Client: The target is a Clan AA aspartic protease: MAVRVKVRLKALKGKKETIEEIALLNTGYESKEPEIVIPKETAEKLGLWPHLPDGTEVGDYEVGGGGKVRVYYIENCLEIQVLTEDTVSNPILVSAVIMEGEKEVLLSDKSISALQIVLEDAGKGIWRFKKEEKLRKSYSL
The starting minibinder is: QRRIRPKRNRFKLEPIQKLAALLLGGETVEEFAAREDYSNYSEEELEEMEEYAREMLEQYKKSRQ

Predicted starting complex, target first:
Amino acid sequence: MAVRVKVRLKALKGKKETIEEIALLNTGYESKEPEIVIPKETAEKLGLWPHLPDGTEVGDYEVGGGGKVRVYYIENCLEIQVLTEDTVSNPILVSAVIMEGEKEVLLSDKSISALQIVLEDAGKGIWRFKKEEKLRKSYSL
Amino acid sequence: QRRIRPKRNRFKLEPIQKLAALLLGGETVEEFAAREDYSNYSEEELEEMEEYAREMLEQYKKSRQ
Repeated sequence: MAVRVKVRLKALKGKKETIEEIALLNTGYESKEPEIVIPKETAEKLGLWPHLPDGTEVGDYEVGGGGKVRVYYIENCLEIQVLTEDTVSNPILVSAVIMEGEKEVLLSDKSISALQIVLEDAGKGIWRFKKEEKLRKSYSL
Repeated sequence: QRRIRPKRNRFKLEPIQKLAALLLGGETVEEFAAREDYSNYSEEELEEMEEYAREMLEQYKKSRQ
């Protein structure tokens, strides 16, 4: 069982849309700074695609068993918050990685840490906020 | 959960778009790198940029069919 959380994404560039998405806590998603992968469709909802902001970069990411995927990288363009039944986390600043073919929002290791999320029992879908004892379950509909 | 990480350097999109346009017009990567605004890329960077630019050019050609 994977750990998913409901998030609020607020674009800081372009049309500055705000949306809600379900995000996967993707341990093993390495980056130097907090970032998230977003599907092209999510980028459209945020107003970041197809009109990419000035300063957007193109690059390649290594995915899975050595596969290479072309991405568009938009530095520090989103605020992200975790939405729970009883609280909303403090927003953090993240970069967006637009990855074609991807179906869900993926949180990098650095984003998970910046959101102060602790994976208590990933196999059972159990997590908590770092300074809280309250255990929470992976989001499910 | 998949391992995901940056593979190499990223490049600003604007220089890649410029290079693609120059290649479409029959100019060379050397002519691109000779321009003042684009003269500070290493050979390795130019090689990677050319790959991105040629992919972009191919997508442009397909979109006009």
Where do they meet?

Consultant: The binder's N-terminal stretch pairs backbone to backbone with the target's acidic Thr56–Gly64 segment and with its Gly28 and Glu30. Binder helices lie against target Val58 and Arg70. All structures and binding changes here are predicted, not measured.

Client: Does tyrosine in place of Ile4 make a better binder?

Consultant: No, a poorer one is predicted. The ring reaches target Met99, Glu102 and Leu106, but the backbone hydrogen bond to target Gly28 disappears. Extra bulk may disturb the pairing.

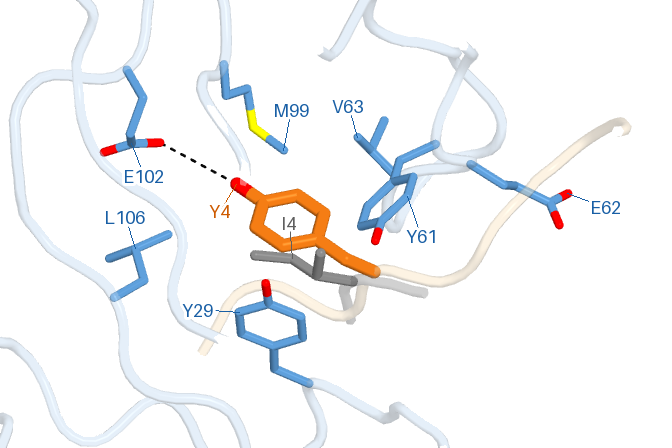
Tyrosine in place of Ile4 near target Tyr29 and Tyr61, with the old side chain gray, the new orange and target residues blue. The close-ups each come from a single predicted structure, whose polar contacts are dashed; the description keeps to bonds found in a majority of the models.

Client: Do leucine in place of Gln1, glycine in place of Arg5, proline in place of Phe11 and lysine in place of Leu13 hurt binding?

Consultant: Yes, severely, in the prediction, and the binder cannot be placed reliably. Proline lacks the backbone NH for pairing with target Val58, and lysine puts charge where leucine packs, but neither is isolated.

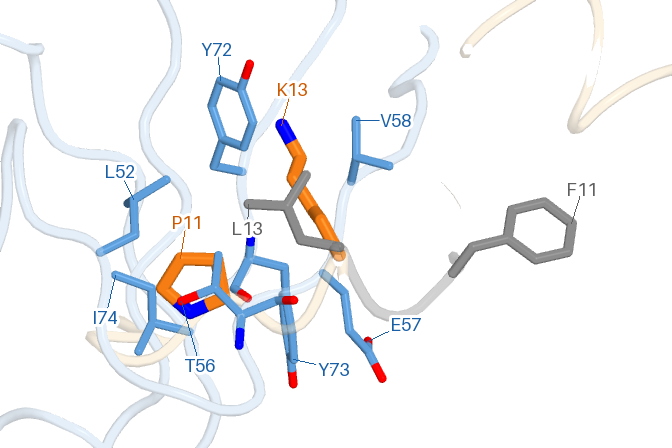
Lysine at 13 and proline at 11, overlaid on the earlier pose near target Thr56 and Val58.

Client: How does lysine in place of Arg5 change engagement?

Consultant: Predicted engagement is essentially unchanged. Salt bridges to target Glu30 and Glu62 go, while the backbone bond to Glu62 stays, suggesting those bridges are dispensable.

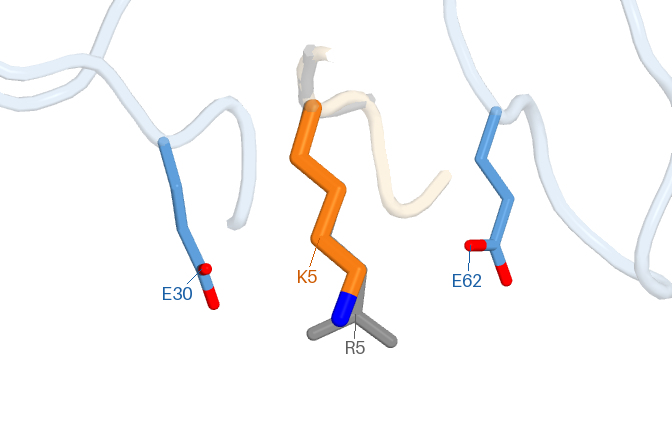
Lysine in place of Arg5 beside target Glu30 and Glu62.

Client: Is binding better with glutamate in place of Gln1, lysine in place of Arg5, glutamine in place of Leu13 and isoleucine in place of Glu55?

Consultant: No, it is predicted to be much poorer. Position 13 loses its packing and its backbone bond to target Thr56, and position 55 its salt bridge to target Arg70. Lysine alone is tolerated, so suspicion falls on the others.

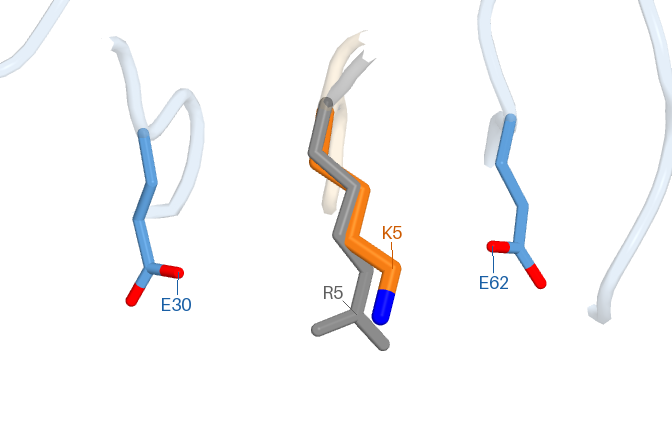
Lysine at 5 near target Glu30 and Glu62.

Client: Does glycine in place of Arg8 hurt?

Consultant: No, it is predicted to help, and this design becomes the current lead. The arginine only grazes target Asp60, and glycine makes no lasting contact. Binder Glu51 gains a salt bridge to target Lys68. Glycine may ease the loop's turn, though the contacts don't settle it.

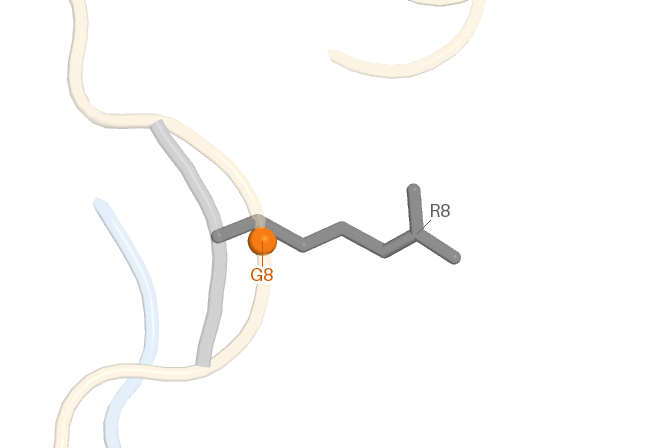
Glycine in place of Arg8, with no target residue close enough to draw.

Client: How do glutamate in place of Pro6, glutamate in place of Arg10, arginine in place of Lys12 and tryptophan in place of Tyr52 affect engagement?

Consultant: Modelled engagement weakens greatly, with no dependable pose. The current lead packs Pro6 on target Tyr61 and pairs Arg10 with target Glu57. New acids could be repelled here, but the blame cannot be divided.

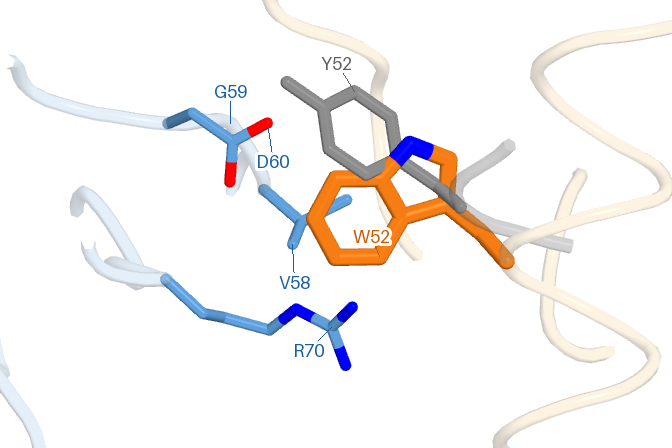
Tryptophan in place of Tyr52 near target Val58, Asp60 and Arg70.

Client: Does asparagine in place of Gln1 beat the current lead?

Consultant: No, they are predicted to be on par. Asparagine touches target Asn26, which glutamine no longer holds, while binder Glu51 loses its salt bridge.

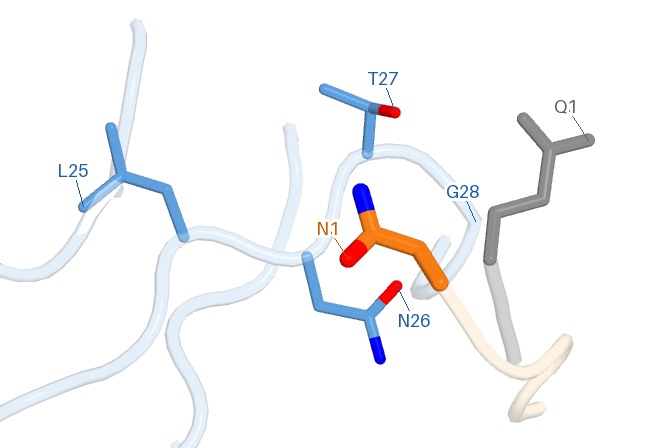
Asparagine in place of Gln1 beside target Asn26 and Thr27.

Client: Do glutamate in place of Arg2, proline in place of Lys7, histidine in place of Asn9 and methionine in place of Phe11 hurt?

Consultant: Yes, predicted binding falls. Position 2 loses its salt bridge to target Glu102, and proline loses the backbone bond to target Asp60. Either could contribute. Methionine keeps the pairing with target Val58.

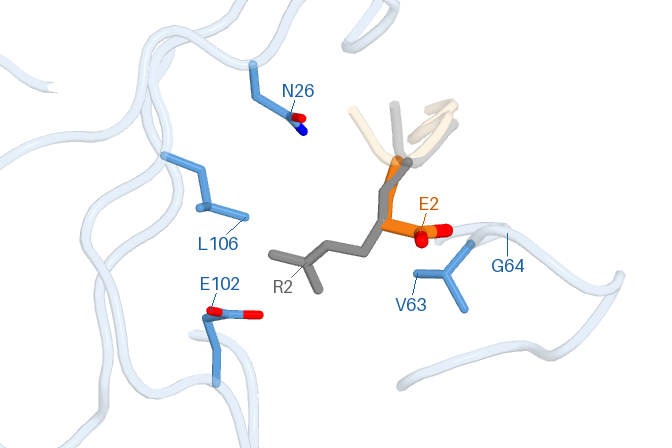
Glutamate in place of Arg2 near target Asn26 and Glu102.

Client: What does threonine in place of Arg3 do to engagement?

Consultant: It leaves computed engagement about the same. The salt bridge to target Glu62 goes, but the backbone bond to target Gly64 survives and seems to matter more.

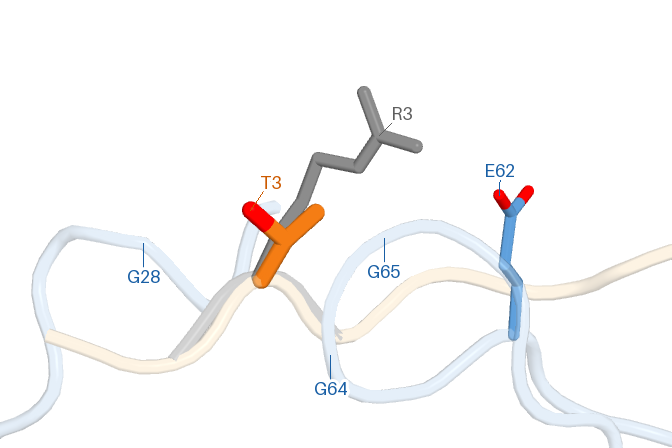
Threonine in place of Arg3 near target Glu62 and Gly64.

Client: Is the binder better with arginine in place of Lys7, alanine in place of Arg10, isoleucine in place of Phe11 and alanine in place of Glu55?

Consultant: No, far poorer by prediction. Backbone bonds at 7 and 11 hold, but salt bridges to target Glu57, Lys68 and Arg70 vanish, as does packing on target Tyr73. Backbone pairing alone appears insufficient.

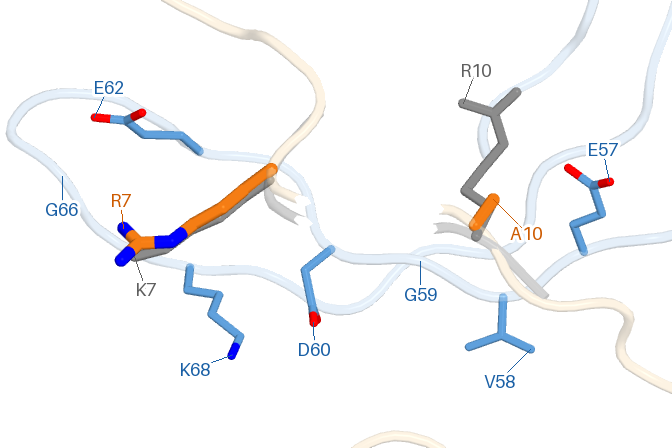
Arginine at 7 and alanine at 10 along target Glu57–Asp60.

Client: Does proline in place of Lys12 hurt?

Consultant: No, predicted binding barely changes. Lysine only rests against target Gly55, and proline brushes target Thr56 and Glu57. This loop position has no backbone bond to the target to lose.

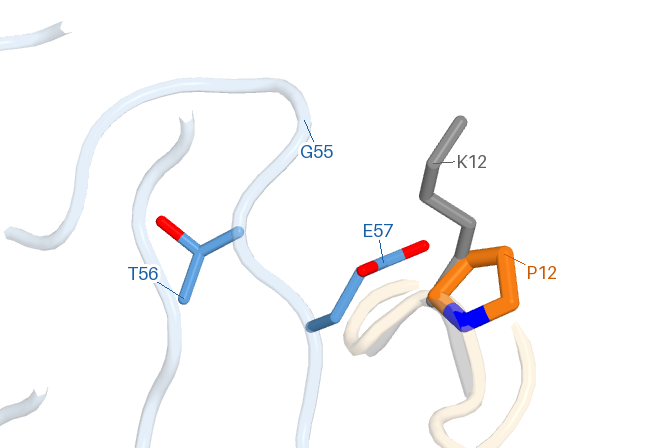
Proline in place of Lys12 beside target Gly55, Thr56 and Glu57.

Client: How does engagement change with asparagine in place of Gln1, threonine in place of Arg3, valine in place of Ile16 and leucine in place of Tyr52?

Consultant: It strengthens in the prediction, and all four carry forward into the current lead. Asn1 hydrogen-bonds to target Thr27, and Val16 packs on target Val58, which isoleucine hardly reaches. Binder Leu52 gives up tyrosine's hydrogen bonds to target Asp60 but packs on target Val58, Gly59 and Arg70. The first two substitutions are neutral alone, so snugger hydrophobic packing is a plausible, unproven explanation.

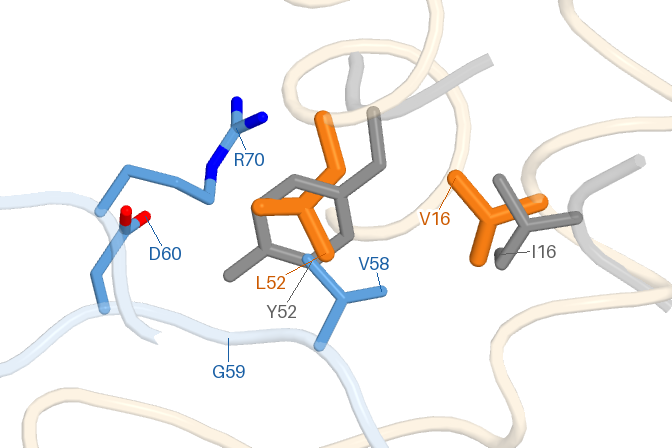
Leucine at 52 and valine at 16 near target Val58 and Arg70.

Client: Do serine in place of Asn1, serine in place of Pro6, valine in place of Phe11 and asparagine in place of Gln59 make a better binder?

Consultant: No, a much poorer one is expected. The hydrogen bond to target Thr27 goes, and binder Leu13 and Val16 lose their packing on target Val58. Position 59 makes no stable contact either way. No single cause stands out.

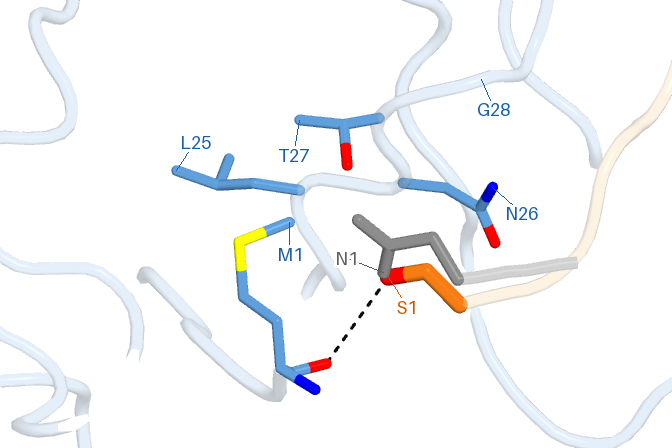
Serine in place of Asn1 near target Asn26 and Thr27.

Client: Does histidine in place of Ile4 hurt?

Consultant: Yes, predicted binding drops sharply. Histidine hydrogen-bonds to target Asn26 but loses the backbone bonds to target Gly28 and Glu30, and binder Thr3 lets go of target Gly64. As with tyrosine, a ring seems to displace the strand.

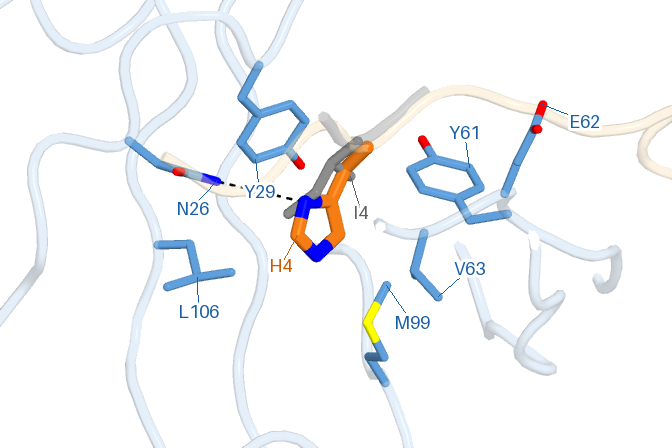
Histidine in place of Ile4 near target Asn26, Tyr29 and Tyr61.

Client: How do arginine in place of Lys7, phenylalanine in place of Arg10, arginine in place of Lys12 and phenylalanine in place of Leu52 change engagement?

Consultant: They greatly weaken it in the model. Phe10 spreads across the target strand but cannot form the salt bridge with target Glu57. Phe52 has no stable contact, and binder Val16 leaves target Val58, suggesting the helices shift.

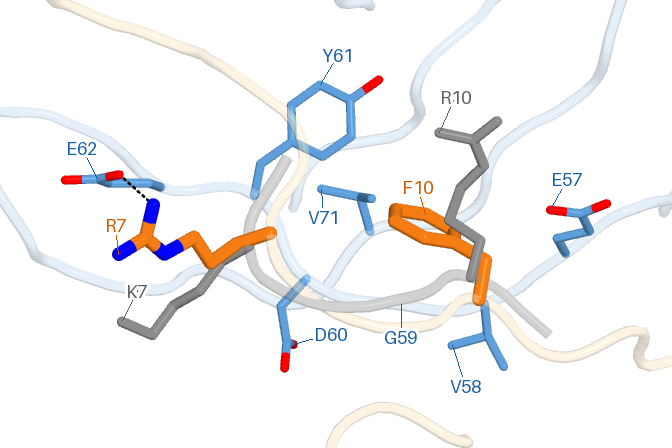
Phenylalanine at 10 and arginine at 7 along target Glu57–Glu62.

Client: Is binding better with leucine in place of Lys7, tyrosine in place of Arg10, valine in place of Leu13 and asparagine in place of Gln59?

Consultant: No, it is predicted to be far poorer. Leu7 and Val13 keep their backbone bonds and packing. Position 10 again loses its salt bridge to target Glu57, although binder Lys12 gains one. The contacts don't fully explain so large a drop.

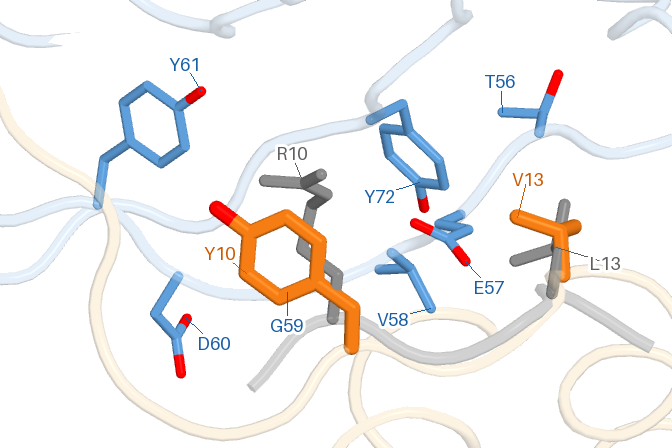
Tyrosine at 10 and valine at 13 near target Thr56–Tyr61.

Client: Does alanine in place of Arg5 hurt?

Consultant: No, predicted binding is essentially unchanged. Side-chain contact with target Glu62 disappears while the backbone bond remains. As with lysine, the main chain seems to do the work.

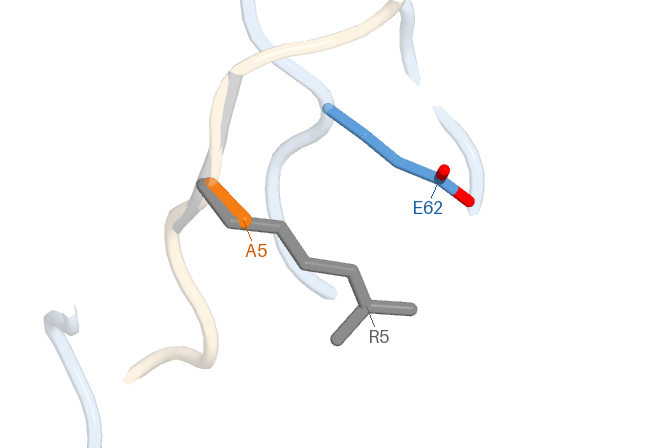
Alanine in place of Arg5 beside target Glu62.

Client: Which design is best overall?

Consultant: The one carrying Asn1, Thr3, Gly8, Val16 and Leu52. It is predicted to bind far better than the start, with a confidently modelled interface: NRTIRPKGNRFKLEPVQKLAALLLGGETVEEFAAREDYSNYSEEELEEMEELAREMLEQYKKSRQ

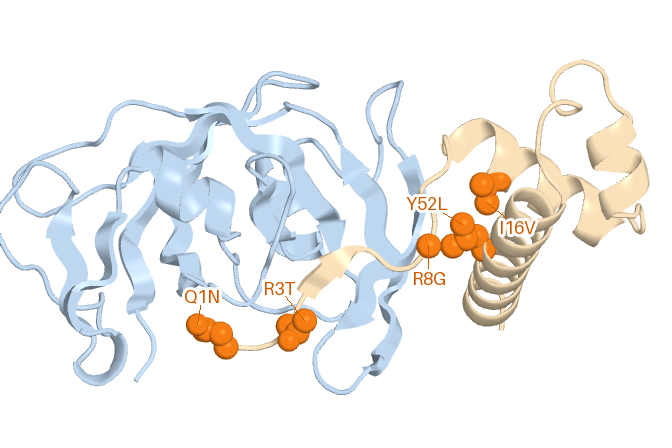
The final complex, target pale blue and binder pale orange, with side chains that differ from the start as orange spheres.

Client: What does this target want from a binder?

Consultant: The predictions favor unbroken backbone pairing through binder positions 3, 4, 5, 7, 11 and 13. They favor isoleucine at 4, against target Tyr29 and Tyr61, and glycine in the loop at 8. Positions 3, 5 and 12 tolerate losing their positive charge.

Evidence from combined substitutions is less certain. It favors aliphatic side chains at binder 13, 16 and 52 around target Val58, Pro6 against target Tyr61, and Arg2, Arg10 and Glu55 opposite target Glu102, Glu57 and Arg70 respectively. The predictions argue against rings at 4 and, more tentatively, proline at 7 or 11, polar side chains at 13, and any replacement of Arg10.